Client: This site on a DUF1456 family protein from an unclassified Shewanella mixes lysines, arginines and aspartates with hydrophobic side chains. How should a 65-residue minibinder balance pairing charges against covering nonpolar surface?

The target sequence is MINNDKFRQIRYIFNYNNTHALKIFKKMGAAMTEAELLAFMKKEEDAGFVLLSDELLCRFLDGIIIEKRGLKEGAELPKPLTELNNNMILRKIKIALQLKDDDILAALKMADFRLSKSELGALFQKPEHKNYRNCGDQILRYTIKGLGLIHREK

The starting binder is NAKRIYEIYEEIRELYDIIEELIEELEHFTDEEYIRKRKYFYKIRDYLEEIIVELEYELFQSNLL

A model of the two together, with the target as the first chain:
Amino acid sequence: MINNDKFRQIRYIFNYNNTHALKIFKKMGAAMTEAELLAFMKKEEDAGFVLLSDELLCRFLDGIIIEKRGLKEGAELPKPLTELNNNMILRKIKIALQLKDDDILAALKMADFRLSKSELGALFQKPEHKNYRNCGDQILRYTIKGLGLIHREK
Amino acid sequence: NAKRIYEIYEEIRELYDIIEELIEELEHFTDEEYIRKRKYFYKIRDYLEEIIVELEYELFQSNLL
Repeated sequence: MINNDKFRQIRYIFNYNNTHALKIFKKMGAAMTEAELLAFMKKEEDAGFVLLSDELLCRFLDGIIIEKRGLKEGAELPKPLTELNNNMILRKIKIALQLKDDDILAALKMADFRLSKSELGALFQKPEHKNYRNCGDQILRYTIKGLGLIHREK
Repeated sequence: NAKRIYEIYEEIRELYDIIEELIEELEHFTDEEYIRKRKYFYKIRDYLEEIIVELEYELFQSNLL
């Protein structure tokens, strides 16, 4: 799963139209035209497809967090990560929505995917930790699917 | 100091895991005394989760998450 797929799925959780997505990128120092945004929304095989970088996806996620949670007065915008894995993406979604571990497990269950609390906790360890586990594309996809079902109803 | 907050976050997360293990063990007991005691563990877990959620946002603002 490439970042463009993840970006589309994340926009679905928050029900963000193009105007709102452009506003987030502009606030996060990555102003772009609607045409540039639509290039990111194309399928990989389509003409005009542009790969979404880890940095841009990170800027979008950080912008969501700031929009939902605010930023302390006088605080600088976070520096975007240049390498972004699924563990970091999942963590940023967790922060943006103020999710508890049980909220994530409930989202996974709605998508017919079961994960233990210890397995979920391993996804949030430091990479250097003995119990660290890579977050696979399947876990991320099912979490986003379940969060979309929960979050969009309200 | 953001680094100290990160260390506290890690300790709180580990404490949360310990409480979950204890709750899981206590759920095997049906004695009235143990049922009452589990109530306190559930409250502790709930507070730890609220602290975790709050610290994650603080660490995000400190560019550590």

Consultant: We can judge by comparing each candidate with the current lead, initially that binder. All structures and outcomes here are computed, with a modelled interface standing in for any laboratory measurement. Substituted residues belong to the binder, and the partners they touch belong to the target.

Client: Take Y9F with F60H. Y9, in helix 1, hydrogen-bonds to R91, while F60, in helix 2, rests against D62, I65, I66 and P78.

Consultant: The pair ranks about level and is not kept. F9 only grazes R91, and H60 lies against I65 and I95. Both positions keep a ring, which may explain the tolerance.

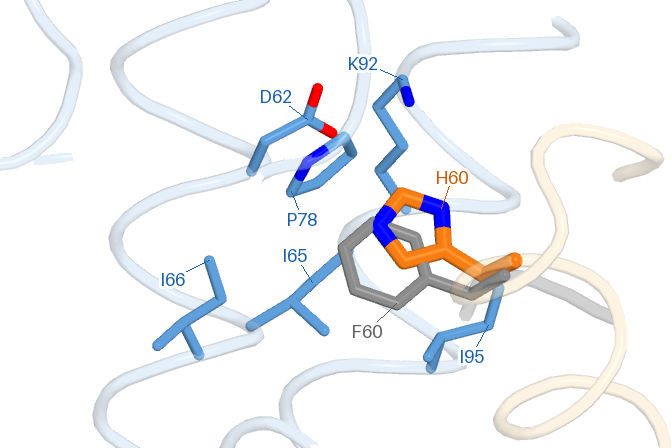
F60H is shown near target D62, I65, I66 and I95, with the old side chain gray, the new one orange and target residues blue. The close-ups each come from a single predicted structure, whose polar contacts are dashed; some don't hold up in repeat predictions, and the text doesn't count them.

Client: What about E20D, E49D and E56I? E20 pairs with K117, E49 touches K100 near D102, and E56 forms salt bridges with R91 and K94 while contacting I95.

Consultant: Predicted affinity decreases sharply, and no reliable binding arrangement emerges. Removing the acid at 56 could be costly, but the shortened acids may also contribute.

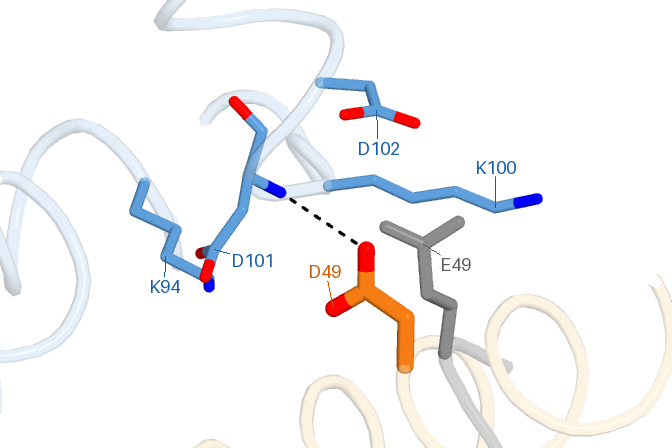
E49D is shown with target K94, K100, D101 and D102.

Client: And Y6F with Q61M? Y6 just brushes K126, and Q61 touches K72 and hydrogen-bonds to its backbone.

Consultant: The ranking hardly moves, so the lead stays. F6 settles against K126 and M61 against L71 and P78, perhaps offsetting lost hydrogen bonds, including one from binder Y57 to R69.

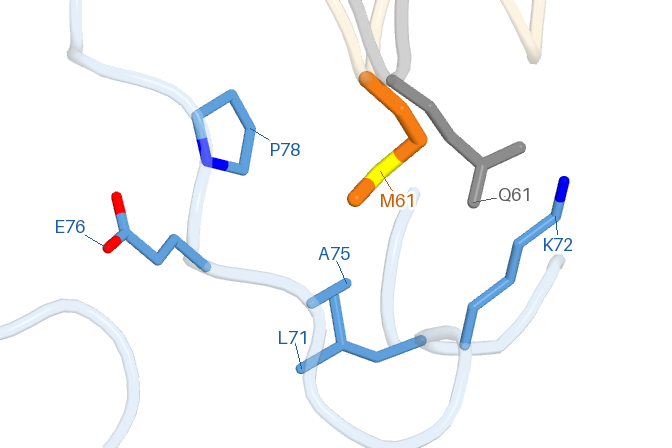
Q61M is shown with target L71, K72 and P78.

Client: Suppose F60L alone replaces the ring beside I65, I66 and P78.

Consultant: That comes out far behind in the prediction, with no dependable placement on the target. Leucine is hydrophobic too, so the patch probably needs a ring's broad, flat face.

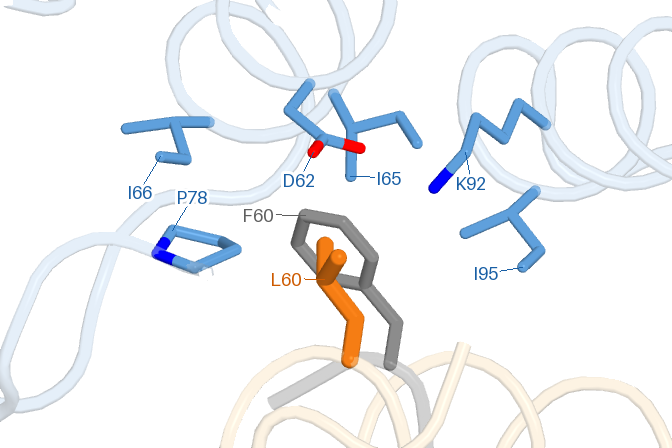
F60L is shown with target D62, I65, I66 and P78.

Client: How do E49D and E56L fare, changing the acid beside K100 and the one bridging R91 and K94?

Consultant: They are inferior by the score, and the docking is uncertain. Leucine cannot pair with those positive charges, a plausible cause, though E49D is again present.

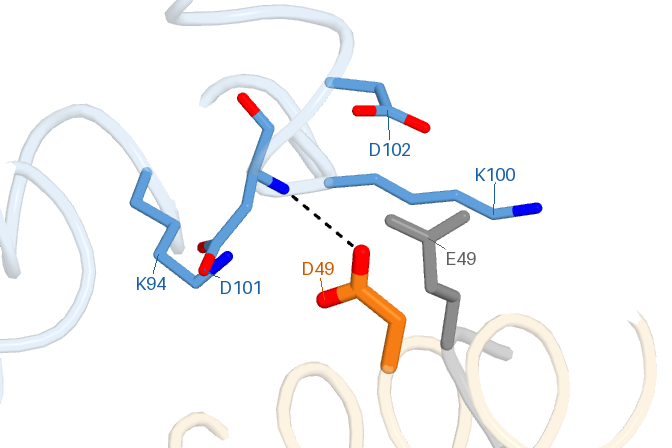
E49D is shown among target K94, K100, D101 and D102.

Client: What does F60M do in place of the phenylalanine against I65 and I66?

Consultant: It ranks much lower, leaving no trustworthy complex to inspect. A flexible, greasy chain apparently replaces the ring no better than a branched one.

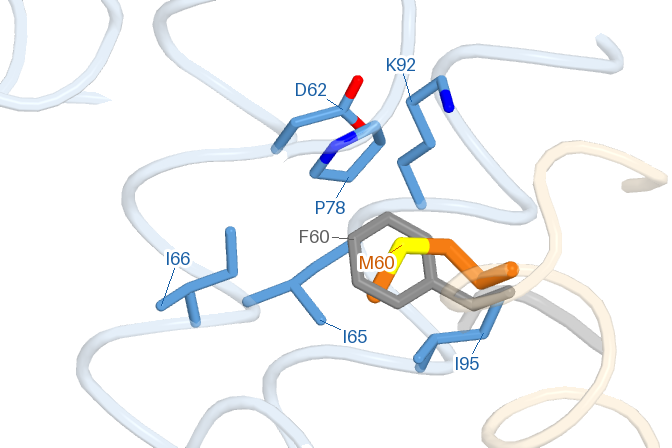
F60M is shown with target D62, I65, I66 and P78.

Client: Consider E20A, E58R and Q61Y. E20 pairs with K117, E58 pairs with K72, and Q61 bonds to the K72 backbone.

Consultant: Predicted affinity decreases, and the binder's position is unresolved. Arginine may repel K72, but its effect cannot be separated from the other substitutions.

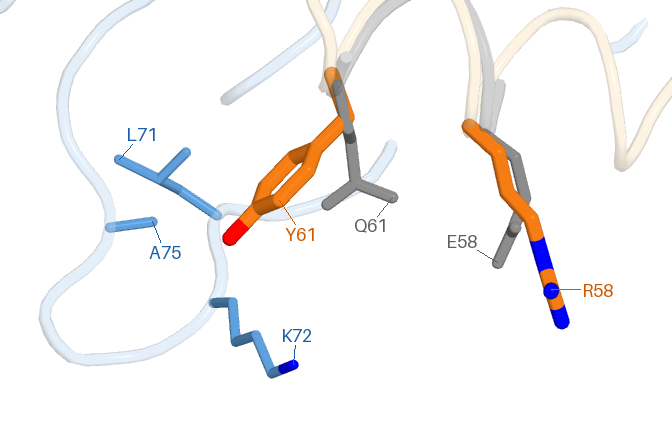
Q61Y and E58R are shown with target L71, K72 and A75.

Client: And F60W, at the site lined by D62, I65, I66 and P78?

Consultant: This candidate ranks higher and becomes the current lead. W60 keeps those contacts, reaches L71 and I95, and hydrogen-bonds to D62. The indole likely suits a nonpolar patch edged by an acid, offering both a wider face and an NH donor.

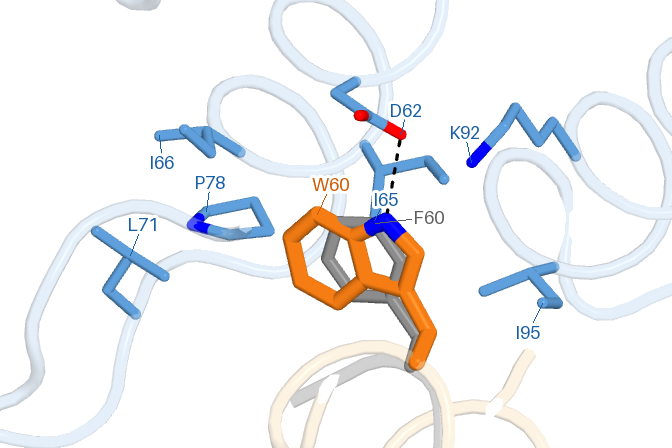
F60W is shown with target D62, I65, I66, L71, P78 and I95.

Client: On that lead, what follows from Y9V, at the tyrosine bonded to R91?

Consultant: It comes out behind in the prediction. V9 makes no lasting contact, and binder E56 no longer nestles against K94. Since phenylalanine was tolerated in an earlier pair, lost bulk may matter more than the lost hydroxyl.

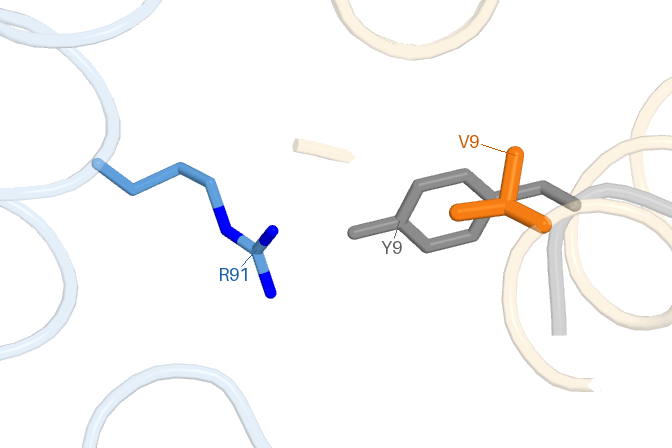
Y9V is shown with target R91.

Client: E10 lies along K126 and forms a salt bridge with it. What about E10D?

Consultant: Predicted affinity is essentially unchanged, and E10 stays. Aspartate loses the packing but keeps the bridge, suggesting that either length serves.

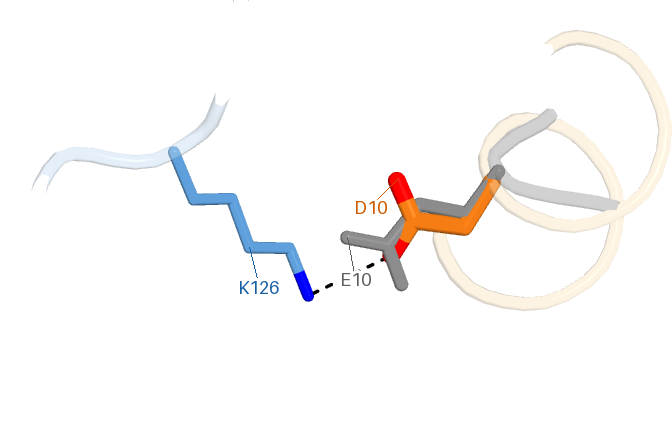
E10D is shown with target K126.

Client: Next are E58D and L65R. In this lead E58 only skims K72, and L65, at the binder's tail, leans on R91.

Consultant: The candidate ranks lower. D58 finds no stable partner, R65 merely brushes K92, and binder Y57 loses its bond to the R69 backbone. Arginine may be unwelcome among these positive residues, although it is not tested alone.

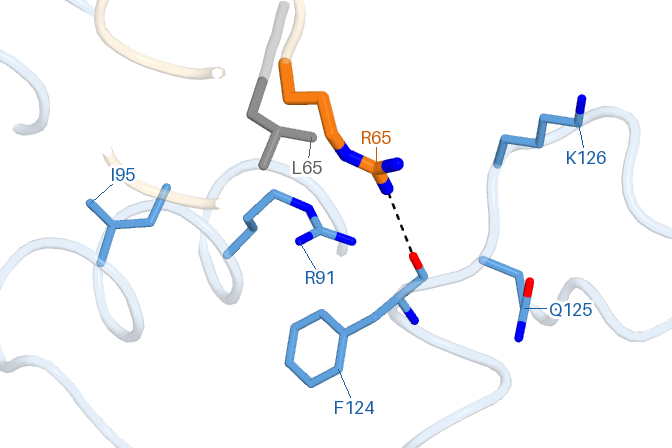
L65R is shown with target R91, I95 and F124.

Client: How about E54D, Y57V and Q61M? E54 has no regular partner. Y57 touches I65, R69 and I95 and bonds to the R69 and G70 backbones, while Q61 contacts L71 and bonds to K72.

Consultant: Together they are inferior by the score. D54 remains unengaged, M61 scarcely reaches the target, and V57 still touches R69 and I95 but loses I65 and the hydrogen bonds. Q61M appeared in a level candidate, so I suspect the missing tyrosine.

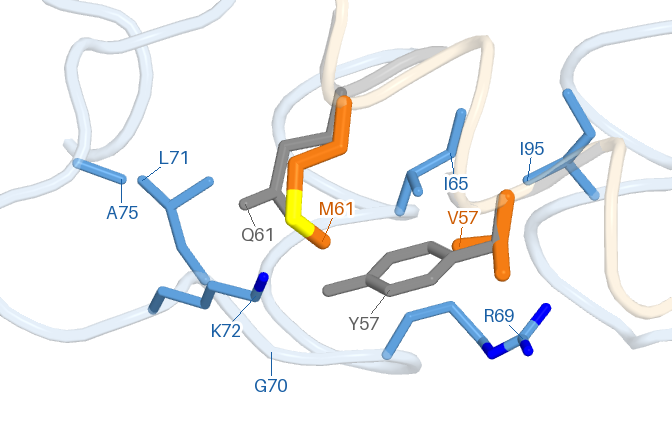
Y57V and Q61M are shown with target I65, R69, G70, K72 and I95.

Client: Then take E49L, E56K and Y57L. E49 touches K100 and bonds to the D101 backbone, E56 bridges R91 and K94, and Y57 bonds to R69 and G70.

Consultant: The ranking falls steeply, and the model gives no credible complex. Lysine would face like charges, and the leucines lack hydrogen-bonding side chains. Any of these could contribute.

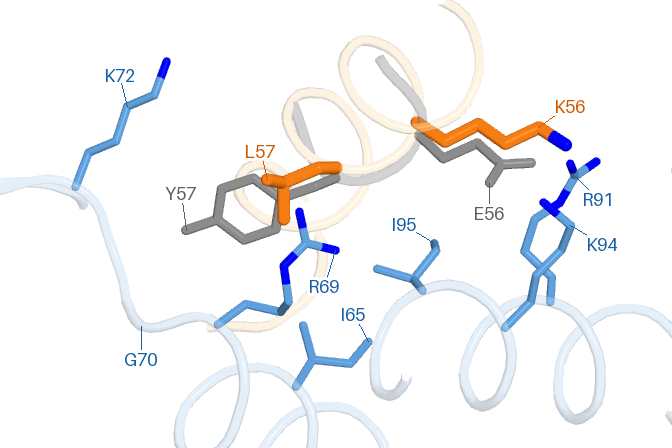
Y57L and E56K, laid onto the earlier design's pose, are shown with target R69, G70, R91 and K94.

Client: In helix 1, Y16 hydrogen-bonds to K117 and E20 pairs with it. What happens with Y16S and E20Y?

Consultant: Predicted affinity increases, and both enter the current lead. S16 hardly touches K117, while Y20 lies against K117 and D102 and hydrogen-bonds to D102. Binder D17 now pairs with K117, and binder R45 with D102. The smaller serine may make room for this rearrangement, but credit belongs to the pair.

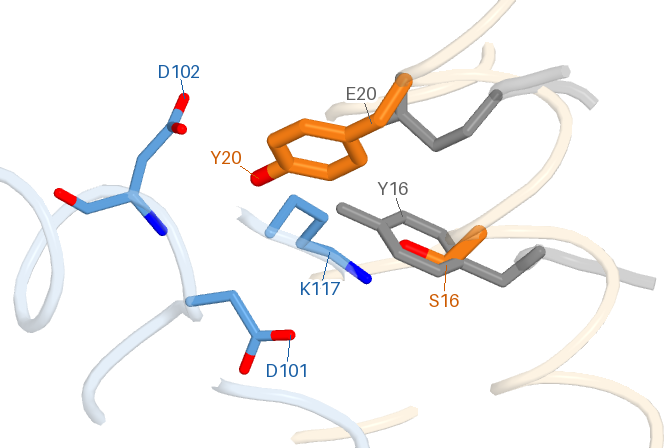
E20Y and Y16S are shown with target D101, D102 and K117.

Client: What of E24D, V53I and L65F? E24 makes no persistent contact, V53 in helix 2 touches Q98, and L65 rests on R91.

Consultant: They come out ahead in the prediction and all carry forward. D24 stays uninvolved. I53 reaches L99 as well as Q98, and F65 covers R91 and I95 while its backbone bonds to K92. Binder D46 gains a bridge to K100, though E56 loses its bridge to R91 and W60 its contact with I95. Fuller nonpolar packing is the likely benefit, with no substitution isolated.

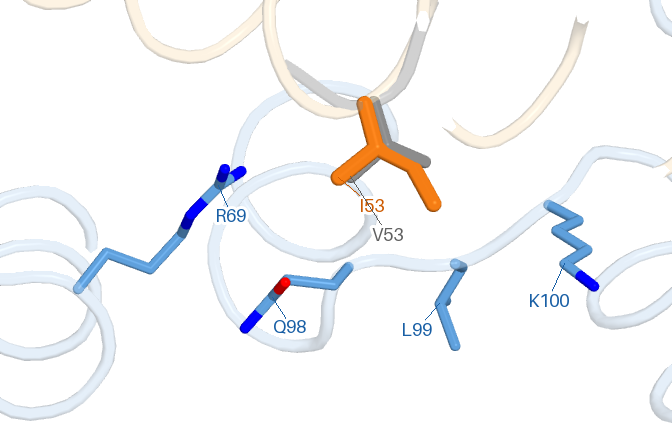
V53I is shown with target R69, Q98, L99 and K100.

Client: And Y9H with E56D? Y9 still bonds to R91, while E56 pairs with K94 and lies against K94 and I95.

Consultant: This candidate ranks lower and is dropped. H9 makes only glancing contact with R91. D56 keeps the bridge and touches I95, but loses the packing along K94. Shorter reach at either position may be responsible.

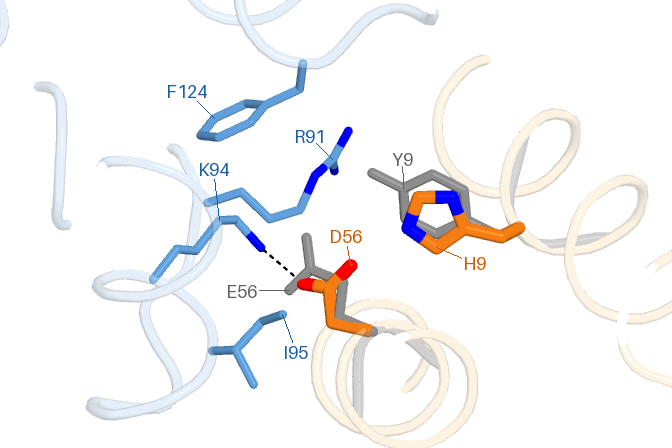
E56D and Y9H are shown with target R91, K94 and I95.

Client: Which design stands best overall?

Consultant: The one carrying Y16S, E20Y, E24D, V53I, F60W and L65F. It ranks far higher than the start, with a confidently predicted interface, though real binding is unknown.

Its sequence is NAKRIYEIYEEIRELSDIIYELIDELEHFTDEEYIRKRKYFYKIRDYLEEIIIELEYELWQSNLF

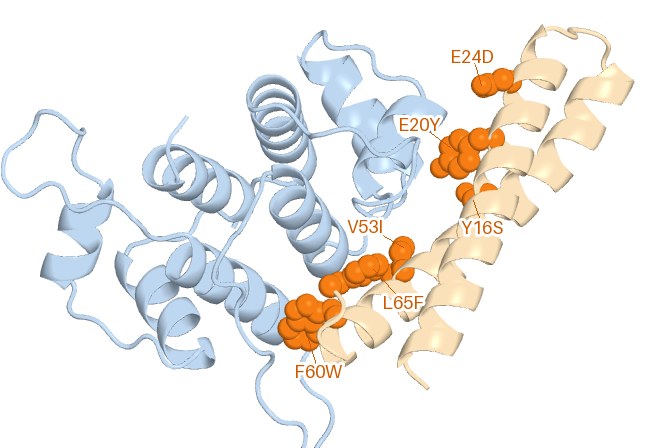
The final complex shows the target in pale blue, the binder in pale orange and side chains differing from the start as orange spheres.

Client: So what does this target want from a binder?

Consultant: The predictions favor a ring at binder position 60, especially tryptophan, covering target I65, I66, L71 and P78 and bonding to D62. They also favor tyrosine at 9 for R91, and either acid at 10 for K126.

From grouped substitutions, and so less certainly, they favor glutamate at 56 for K94, tyrosine at 57 by R69 and G70, and tyrosine at 20 with serine at 16 near D102 and K117. Isoleucine at 53 and phenylalanine at 65 appear to suit the surfaces around L99 and I95.

They argue against leucine or methionine at 60 and valine at 9 and, more tentatively, against removing the acid at 56 or placing positive charges at 56, 58 or 65, opposite the target's lysines and arginines.